# Side-chain swaps in a nanobody against a VRR-NUC domain-containing protein

The target is a VRR-NUC domain-containing protein, possibly represented here by a single domain. Its site combines charged helical surfaces with strand and loop residues, several of them hydrophobic.

Target sequence: MERERDIEKYLKAQVEEMGGLFMKFVSPGNDGVPDRIAIMPGGHVWFVELKTSKGRTTAIQEWQIEQLKKRDVPAIVVKGMIGARVFIETLRDEQDGLL

Starting binder, a 124-residue nanobody (VHH): AVQLQASGGGFVQPGGSLRLSCAASGFTFSYYAMGWFRQAPGKEREFVSYIESYSGSTYYEDSVKGRFTISRDNSKNTVYLQMNSLRAEDTATYYCAAGRPGFSWYREDYYKYWGQGTQVTVSS

Computed backbone of the complex, before any changes:
């Protein structure tokens, strides 16, 4: 029984262990924006659309992610616990590259 | 050692098709986004296509949309590029690359590992 709240708990704990913040994100009037942000030491921000492993992105969600990426703002769909581990590894790799 | 081995290139007439493959080893393939880039002689390398790690989201350079299809098989550690309706301007060396998920698809500096390339020549 994979639940979004369990994936979110894992992400929040890992991001905080790295010195970051993991927050819900809401932009009223802007359908499909990613529903989470990760704010990491050094002023680095990632937008995160969180899904269970069975979840699907809508066309508007994909469009919003594309707009962020076009502006060199990282945005990712984190799908399931496997996707969450991938995201955490990405954050760790980014911190290592900045040191 | 990390390897990205691109294959499937060749000579083809305009309007023809080719399927490129890129086999990966030495890293956890399922964690990485995969991209295809191409470089014609005397030109800068340019973005062709991209596929995200687990989401499967894809992006294409405008000139190849509708003609090229990227796909991946994580069980085989392989990314593919199906190229249909090939044109002379598609002639190039095609490189596969492994990039960090979530970053822009078009910037080469977001890709960590690069293959050696496979030649595609489209000519009468």
């Amino acid at each position: 029984m994979e639940r979004e709240r369990d994936i979110e708990k894992y992400l929040k704990a890992q991001v905080e262990e790295m010195g970051g913040l993991f927050m819900k994100f809401v932009s009223p009037g802007n359908d499909g924006v990613p529903d989470r942000i990760a704010i990491m030491p050094g002023g680095h921000v990632w937008f995160v659309e969180l899904k269970t492993s069975k979840g699907r992105t809508t066309a508007i969600q994909e469009w919003q992610i594309e707009q962020l990426k076009k502006r060199d703002v990282p945005a990712i769909v984190v799908k399931g616990m496997i996707g969450a581990r991938v995201f955490i590894e990405t954050l760790r790799d980014e911190q290592d590259g900045l040191l | 050692a990390v390897q990205l081995q691109a294959s499937g290139g060749g000579f083809v007439q305009p309007g023809g098709s080719l399927r490129l493959s890129c086999a990966a080893s030495g890293f956890t393939f399922s964690y990485y986004a995969m991209g295809w880039f191409r470089q014609a002689p005397g030109k800068e390398r340019e973005f062709v296509s991209y596929i995200e790690s687990y989401s499967g989201s894809t992006y294409y350079e405008d000139s190849v949309k509708g003609r090229f299809t990227i796909s991946r098989d994580n069980s085989k550690n392989t990314v593919y590029l199906q190229m249909n309706s090939l044109r002379a301007e598609d002639t190039a060396t095609y490189y596969c690359a492994a990039g960090r998920p979530g970053f822009s698809w078009y910037r080469e500096d977001y890709y960590k590992y690069w293959g050696q390339g496979t030649q595609v020549t489209v000519s009468s």

All structures and outcomes are computed predictions, untested by experiment. Numbering runs sequentially along each chain and follows no antibody scheme. Every swap is in the binder, and each mutant is made from and compared with the incumbent, the best design so far.

## 1. p.Gly102Lys

What p.Gly102Lys does to predicted binding is weaken it sharply. Gly102 in CDR3 makes a backbone-to-backbone hydrogen bond with target Ala75, and so close an approach may leave little room for a side chain. The mutant cannot be placed reliably on the target.

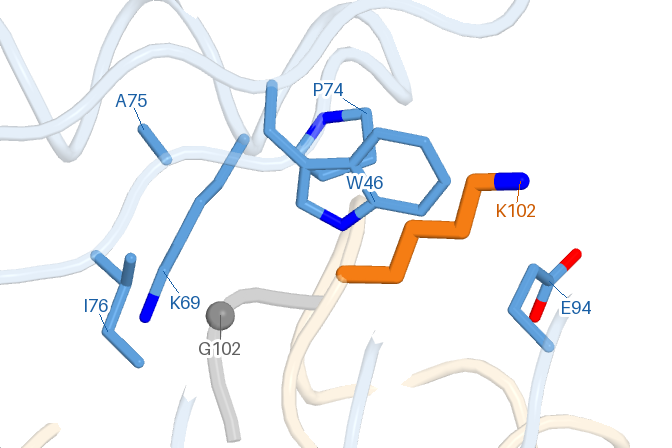
p.Gly102Lys laid onto the incumbent's pose, with the old residue gray, the new orange, and target residues including Trp46 and Ala75 blue. Each close-up shows one of several predicted models, with close polar atoms joined by dashes; some don't hold up in repeat predictions, and the text doesn't count them.

## 2. p.Pro101Arg + p.Tyr110Arg

Predicted affinity after p.Pro101Arg + p.Tyr110Arg is greatly reduced. In the incumbent's CDR3, Pro101 rests against target Ile76 and Tyr110 grazes target Asp72. The mutant's position is uncertain. Losing proline's rigidity may matter, but neither swap is tested alone.

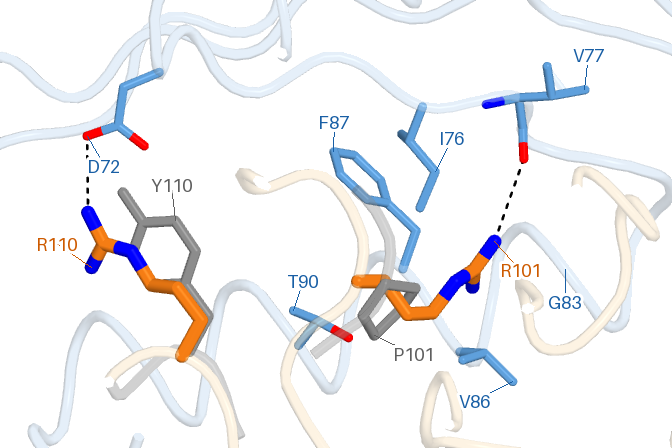
p.Pro101Arg + p.Tyr110Arg near target Asp72, Ile76 and Val86.

## 3. p.Tyr31Lys + p.Phe103Tyr

With p.Tyr31Lys + p.Phe103Tyr introduced, predicted affinity rises, and this mutant becomes the incumbent. In CDR1, position 31 trades contact with target Val86 for salt bridges to target Glu89 and Asp93. In CDR3, Tyr103 keeps the ring against target Trp46 and Pro74, while its hydroxyl allows a hydrogen bond to target Glu94. Either swap could account for the gain.

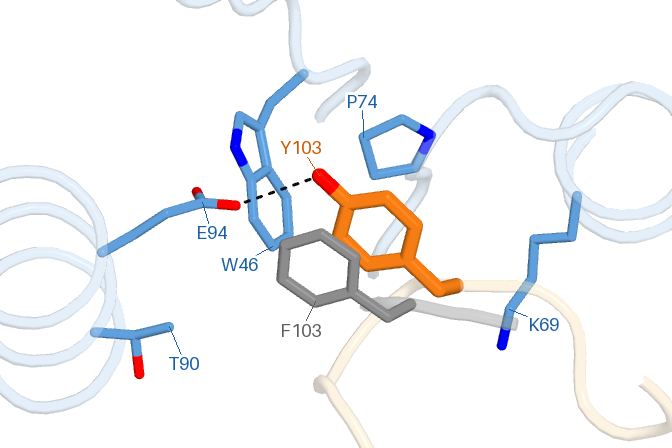
p.Phe103Tyr among target Trp46, Pro74 and Glu94.

## 4. p.Lys112Leu

The effect of p.Lys112Leu on modelled binding is to strengthen it, and the swap is carried forward. Lys112 in CDR3 hydrogen-bonds to the backbone of target Leu98 and lies against target Leu99. Leucine keeps only the latter contact, suggesting that a nonpolar partner suits this hydrophobic chain end better than a charged one.

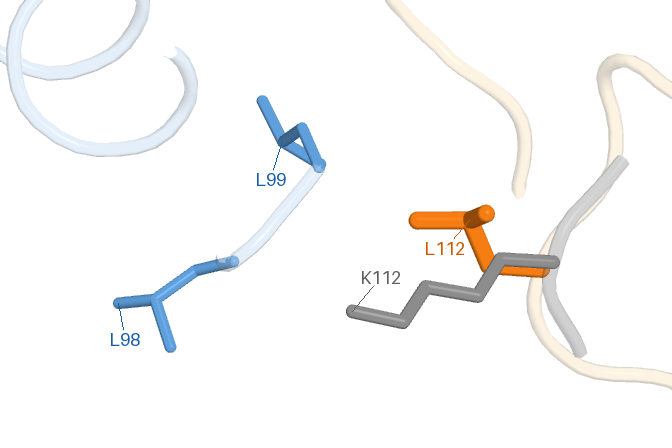
p.Lys112Leu beside target Leu98 and Leu99.

## 5. p.Tyr103Gly + p.Trp105Met

Computed affinity after p.Tyr103Gly + p.Trp105Met is much lower. Position 103 loses target Trp46, Pro74 and Glu94, making only a backbone hydrogen bond to target Lys69. Binder Trp105 spans target Glu66, Lys69 and Lys70, whereas methionine reaches just Lys69. New polar contacts elsewhere apparently cannot replace the two rings.

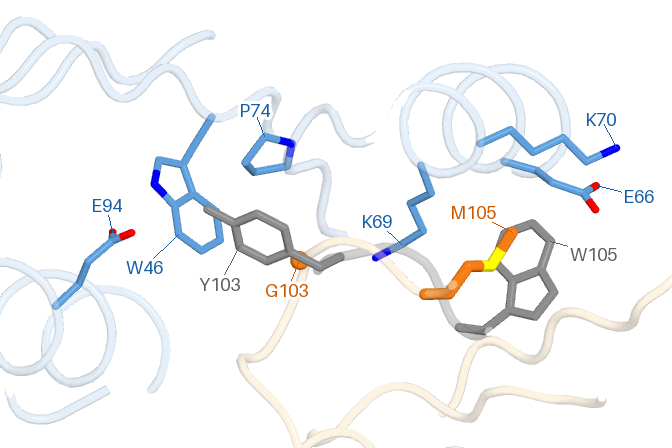
p.Tyr103Gly + p.Trp105Met with target Trp46, Glu66, Lys69 and Pro74.

## 6. p.Gly102Val

With p.Gly102Val in place, expected affinity falls steeply, and no dependable complex emerges. Valine branches close to the main chain and may obstruct the backbone pairing that glycine makes with target Ala75.

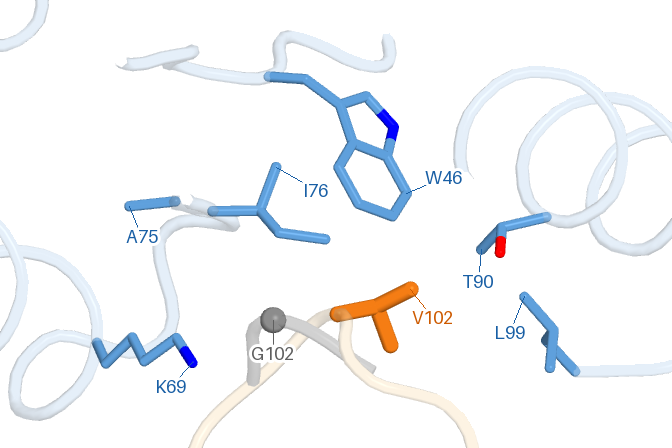
p.Gly102Val near target Trp46, Ala75 and Ile76.

## 7. p.Tyr103Asp + p.Ser104Leu

What p.Tyr103Asp + p.Ser104Leu does to predicted binding is weaken it severely, leaving the binding mode unresolved. Aspartate removes the ring that meets target Trp46 and Pro74 and may repel target Glu94. Leucine lacks the hydroxyl of Ser104, which hydrogen-bonds to target Asp72 and the backbone of target Lys69. The two effects cannot be separated.

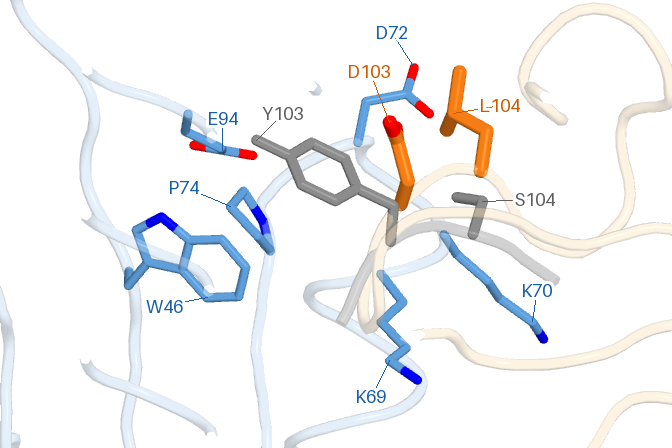
p.Tyr103Asp + p.Ser104Leu laid onto the incumbent's pose, with target Trp46, Lys69, Asp72 and Glu94.

## 8. p.Tyr54Val + p.Tyr59Phe

Predicted affinity after p.Tyr54Val + p.Tyr59Phe is essentially unchanged, so the incumbent stays. In CDR2, Tyr54 covers target Lys79, Ile82 and Gly83, while valine meets target Gly83 and Val86. Phe59 preserves the contact with target Glu66, suggesting that the hydroxyl there is dispensable.

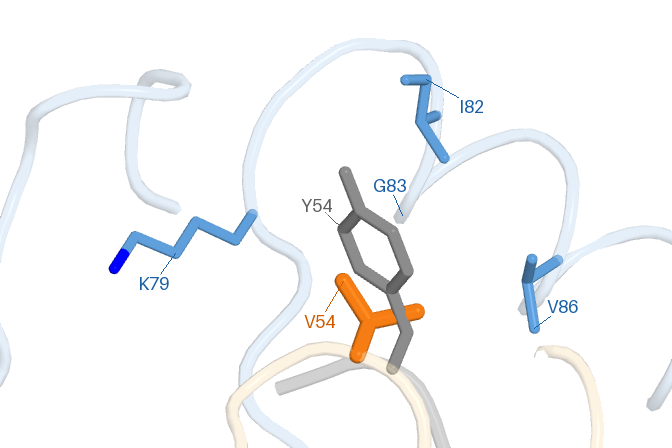
p.Tyr54Val with target Lys79, Ile82, Gly83 and Val86.

## 9. p.Tyr54Arg

With p.Tyr54Arg introduced, modelled affinity drops markedly. Arginine gives up target Lys79, Ile82 and Gly83 and contacts only target Val86. Since valine is tolerated in the preceding pair, the likely problem is placing a charge on a largely nonpolar patch beside a target lysine.

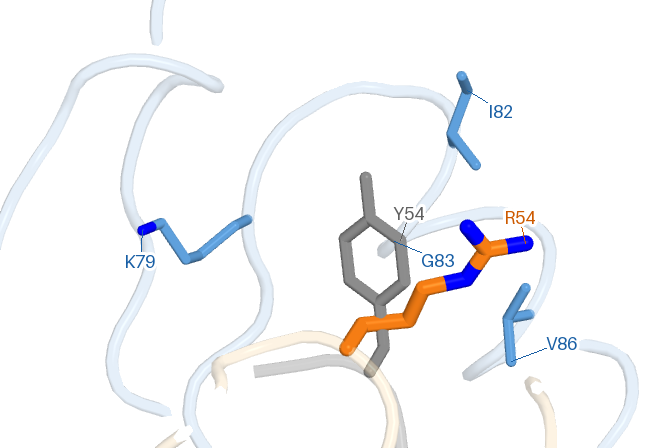
p.Tyr54Arg with target Lys79, Ile82, Gly83 and Val86.

## 10. p.Arg100Glu

The effect of p.Arg100Glu on computed binding is to weaken it greatly. Arg100 in CDR3 forms a salt bridge with target Glu94, and reversing the charge probably turns attraction into repulsion. The mutant's placement is too uncertain to assign contacts.

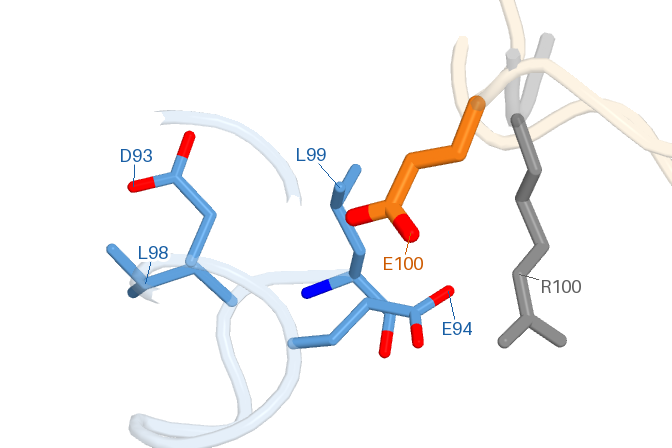
p.Arg100Glu laid onto the incumbent's pose, near target Asp93 and Glu94.

## 11. p.Tyr103Gly

Expected affinity after p.Tyr103Gly is sharply reduced. Packing with target Trp46 and Pro74 disappears, as does the hydrogen bond to target Glu94, and glycine merely brushes target Lys69. Removing this side chain thus suffices for a large loss, even with binder Trp105 intact.

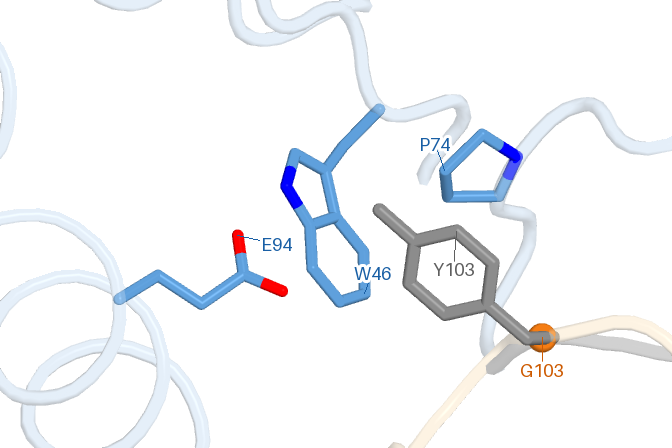
p.Tyr103Gly with target Trp46, Pro74 and Glu94.

## 12. p.Gly102Lys

With p.Gly102Lys introduced into the current incumbent, predicted affinity falls heavily. Lysine contacts target His44, Trp46, Pro74 and Leu99 and forms a salt bridge with target Glu94, but the backbone bond to target Ala75 is gone. It also seems to displace its neighbours: binder Arg100 loses target Glu94, and binder Tyr103 loses target Trp46.

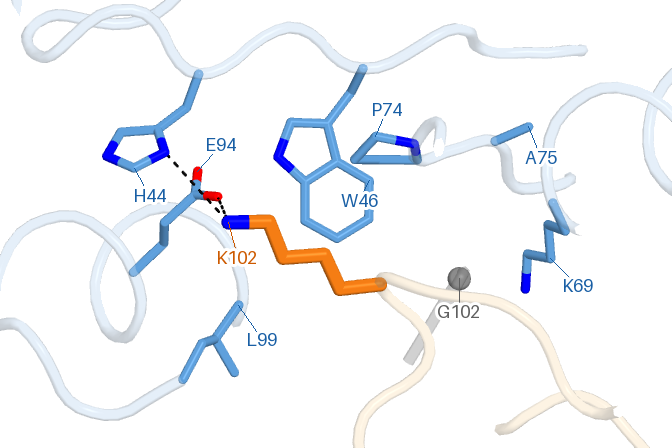
p.Gly102Lys among target His44, Trp46, Ala75 and Glu94.

## 13. p.Arg107Tyr

What p.Arg107Tyr does to modelled binding is weaken it drastically. At this CDR3 position, tyrosine still lies against target Asp72 but cannot reproduce arginine's salt bridge. The missing charge is a likely cause, although binder Tyr50 and Tyr106 also lose hydrogen bonds.

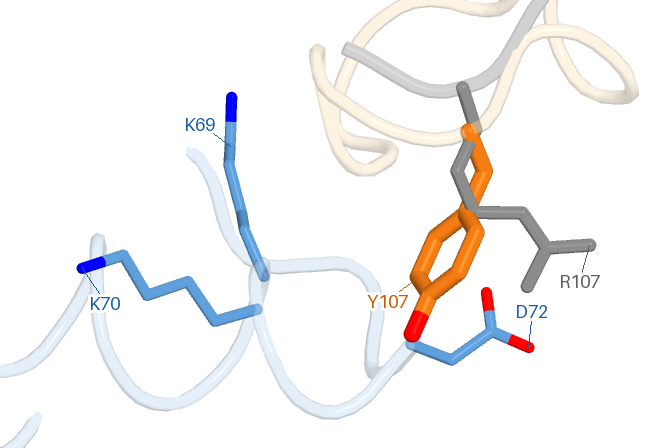
p.Arg107Tyr beside target Lys69, Lys70 and Asp72.

## 14. p.Lys31Asp

Predicted affinity after p.Lys31Asp is improved, giving a new incumbent. Position 31 stays against target Val86 but loses target Glu89 and its salt bridge to target Asp93. Binder Arg100 leaves target Glu94 to pair with both of those acids and touch target Thr90. Aspartate may help indirectly, by freeing the acidic patch for a better-placed arginine.

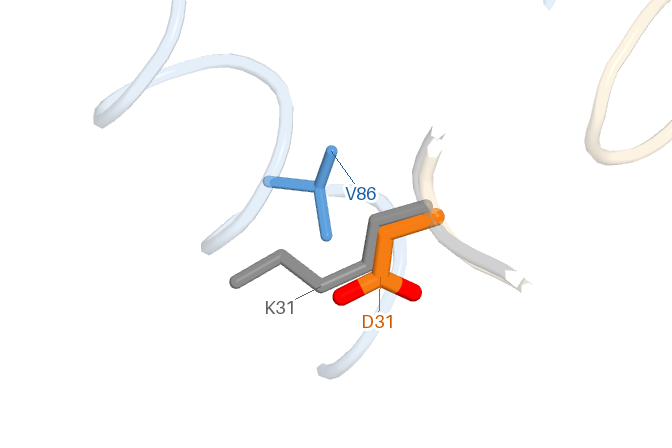
p.Lys31Asp beside target Val86, with the old binder laid onto the new pose.

## 15. p.Leu112Val

With p.Leu112Val in place, computed affinity falls. The shorter valine scarcely reaches target Leu99, suggesting that length matters here as well as hydrophobicity. Binder Tyr106 also loses contacts with target Lys69, Lys70 and Asp72, which the local change does not readily explain.

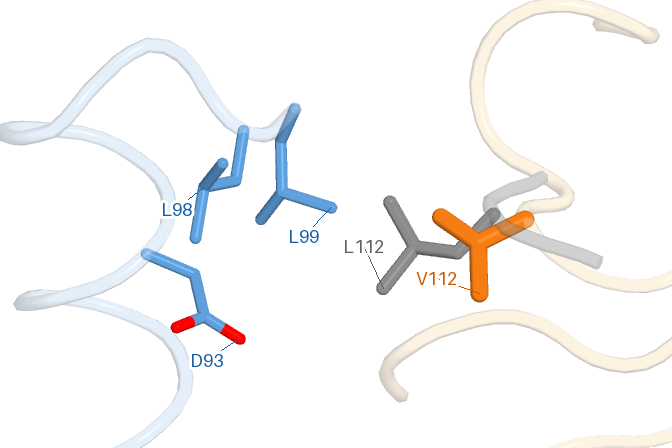
p.Leu112Val near target Asp93, Leu98 and Leu99.

## 16. p.Trp105Tyr

The effect of p.Trp105Tyr on predicted binding is to leave it about as it is, and the incumbent is retained. Tyrosine keeps target Glu66 and Lys69 but loses target Lys70, while the backbones of binder Gly102 and Tyr103 gain hydrogen bonds to target Lys69. A smaller ring appears adequate for covering these long side chains.

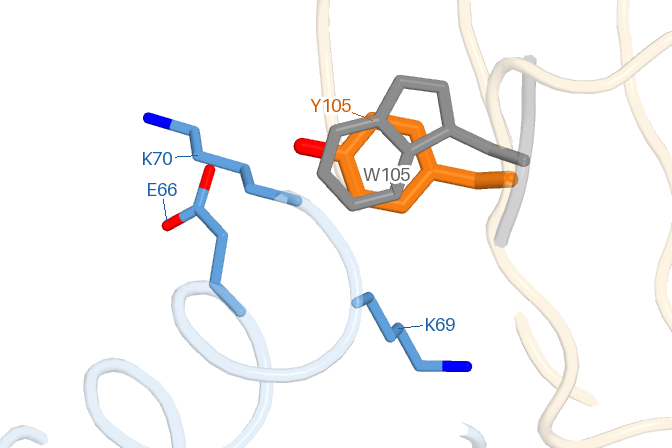
p.Trp105Tyr with target Glu66, Lys69 and Lys70.

## 17. p.Tyr50His + p.Gly102Leu

Modelled affinity after p.Tyr50His + p.Gly102Leu is greatly reduced, and the mutant finds no convincing fit. Tyr50 in CDR2 only skims target Lys69, whereas Gly102 pairs with the backbone of target Ala75. The earlier swaps at 102 make leucine the likelier cause, though it is not isolated.

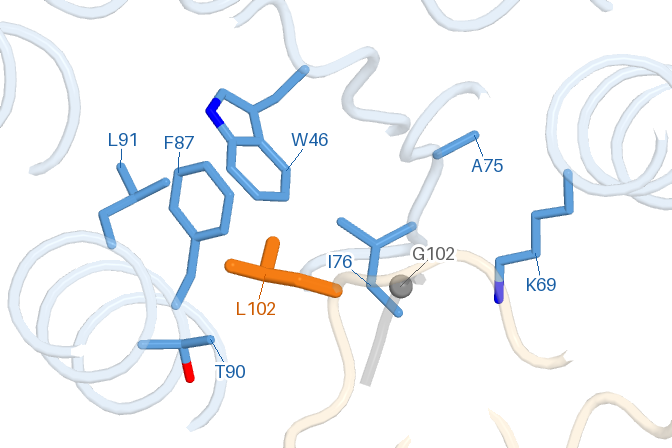
p.Gly102Leu near target Trp46, Ala75 and Ile76.

## The best design

The overall best is mutant 14, which carries p.Tyr31Asp + p.Phe103Tyr + p.Lys112Leu relative to the start. It is predicted to bind far better than the starting nanobody, with a confidently modelled interface.

Final sequence: AVQLQASGGGFVQPGGSLRLSCAASGFTFSDYAMGWFRQAPGKEREFVSYIESYSGSTYYEDSVKGRFTISRDNSKNTVYLQMNSLRAEDTATYYCAAGRPGYSWYREDYYLYWGQGTQVTVSS

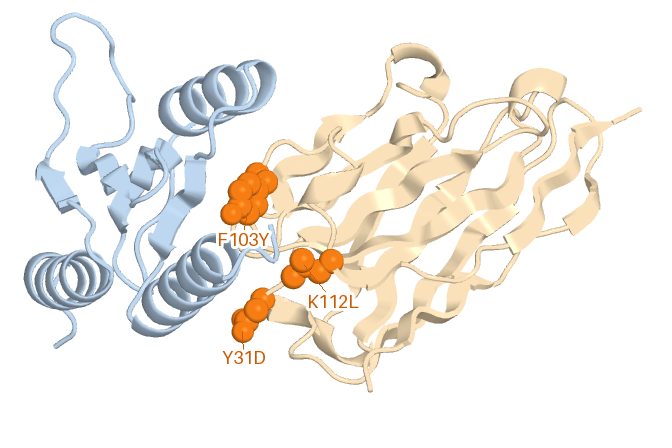
The final complex, with the target pale blue, the binder pale orange and side chains that differ from the start as orange spheres.

## What the target wants from a binder

The predictions favor an interface carried mainly by CDR3. At its centre are glycine at 102, bonded to the backbone of target Ala75, and an aromatic ring at 103 against target Trp46 and Pro74, where tyrosine also reaches target Glu94. Arginines at binder 100 and 107 complement the target's Glu89/Asp93 patch and Asp72, respectively. Binder position 105 accepts tryptophan or tyrosine, and 112 does best with leucine against target Leu99. Elsewhere in the binder, aspartate is preferred to lysine at 31, and an uncharged packing residue appears to suit 54.

The predictions argue against adding a side chain at binder position 102, removing the ring at 103, giving up the positive charge at 100 or 107, placing arginine at 54, or shortening the leucine at 112.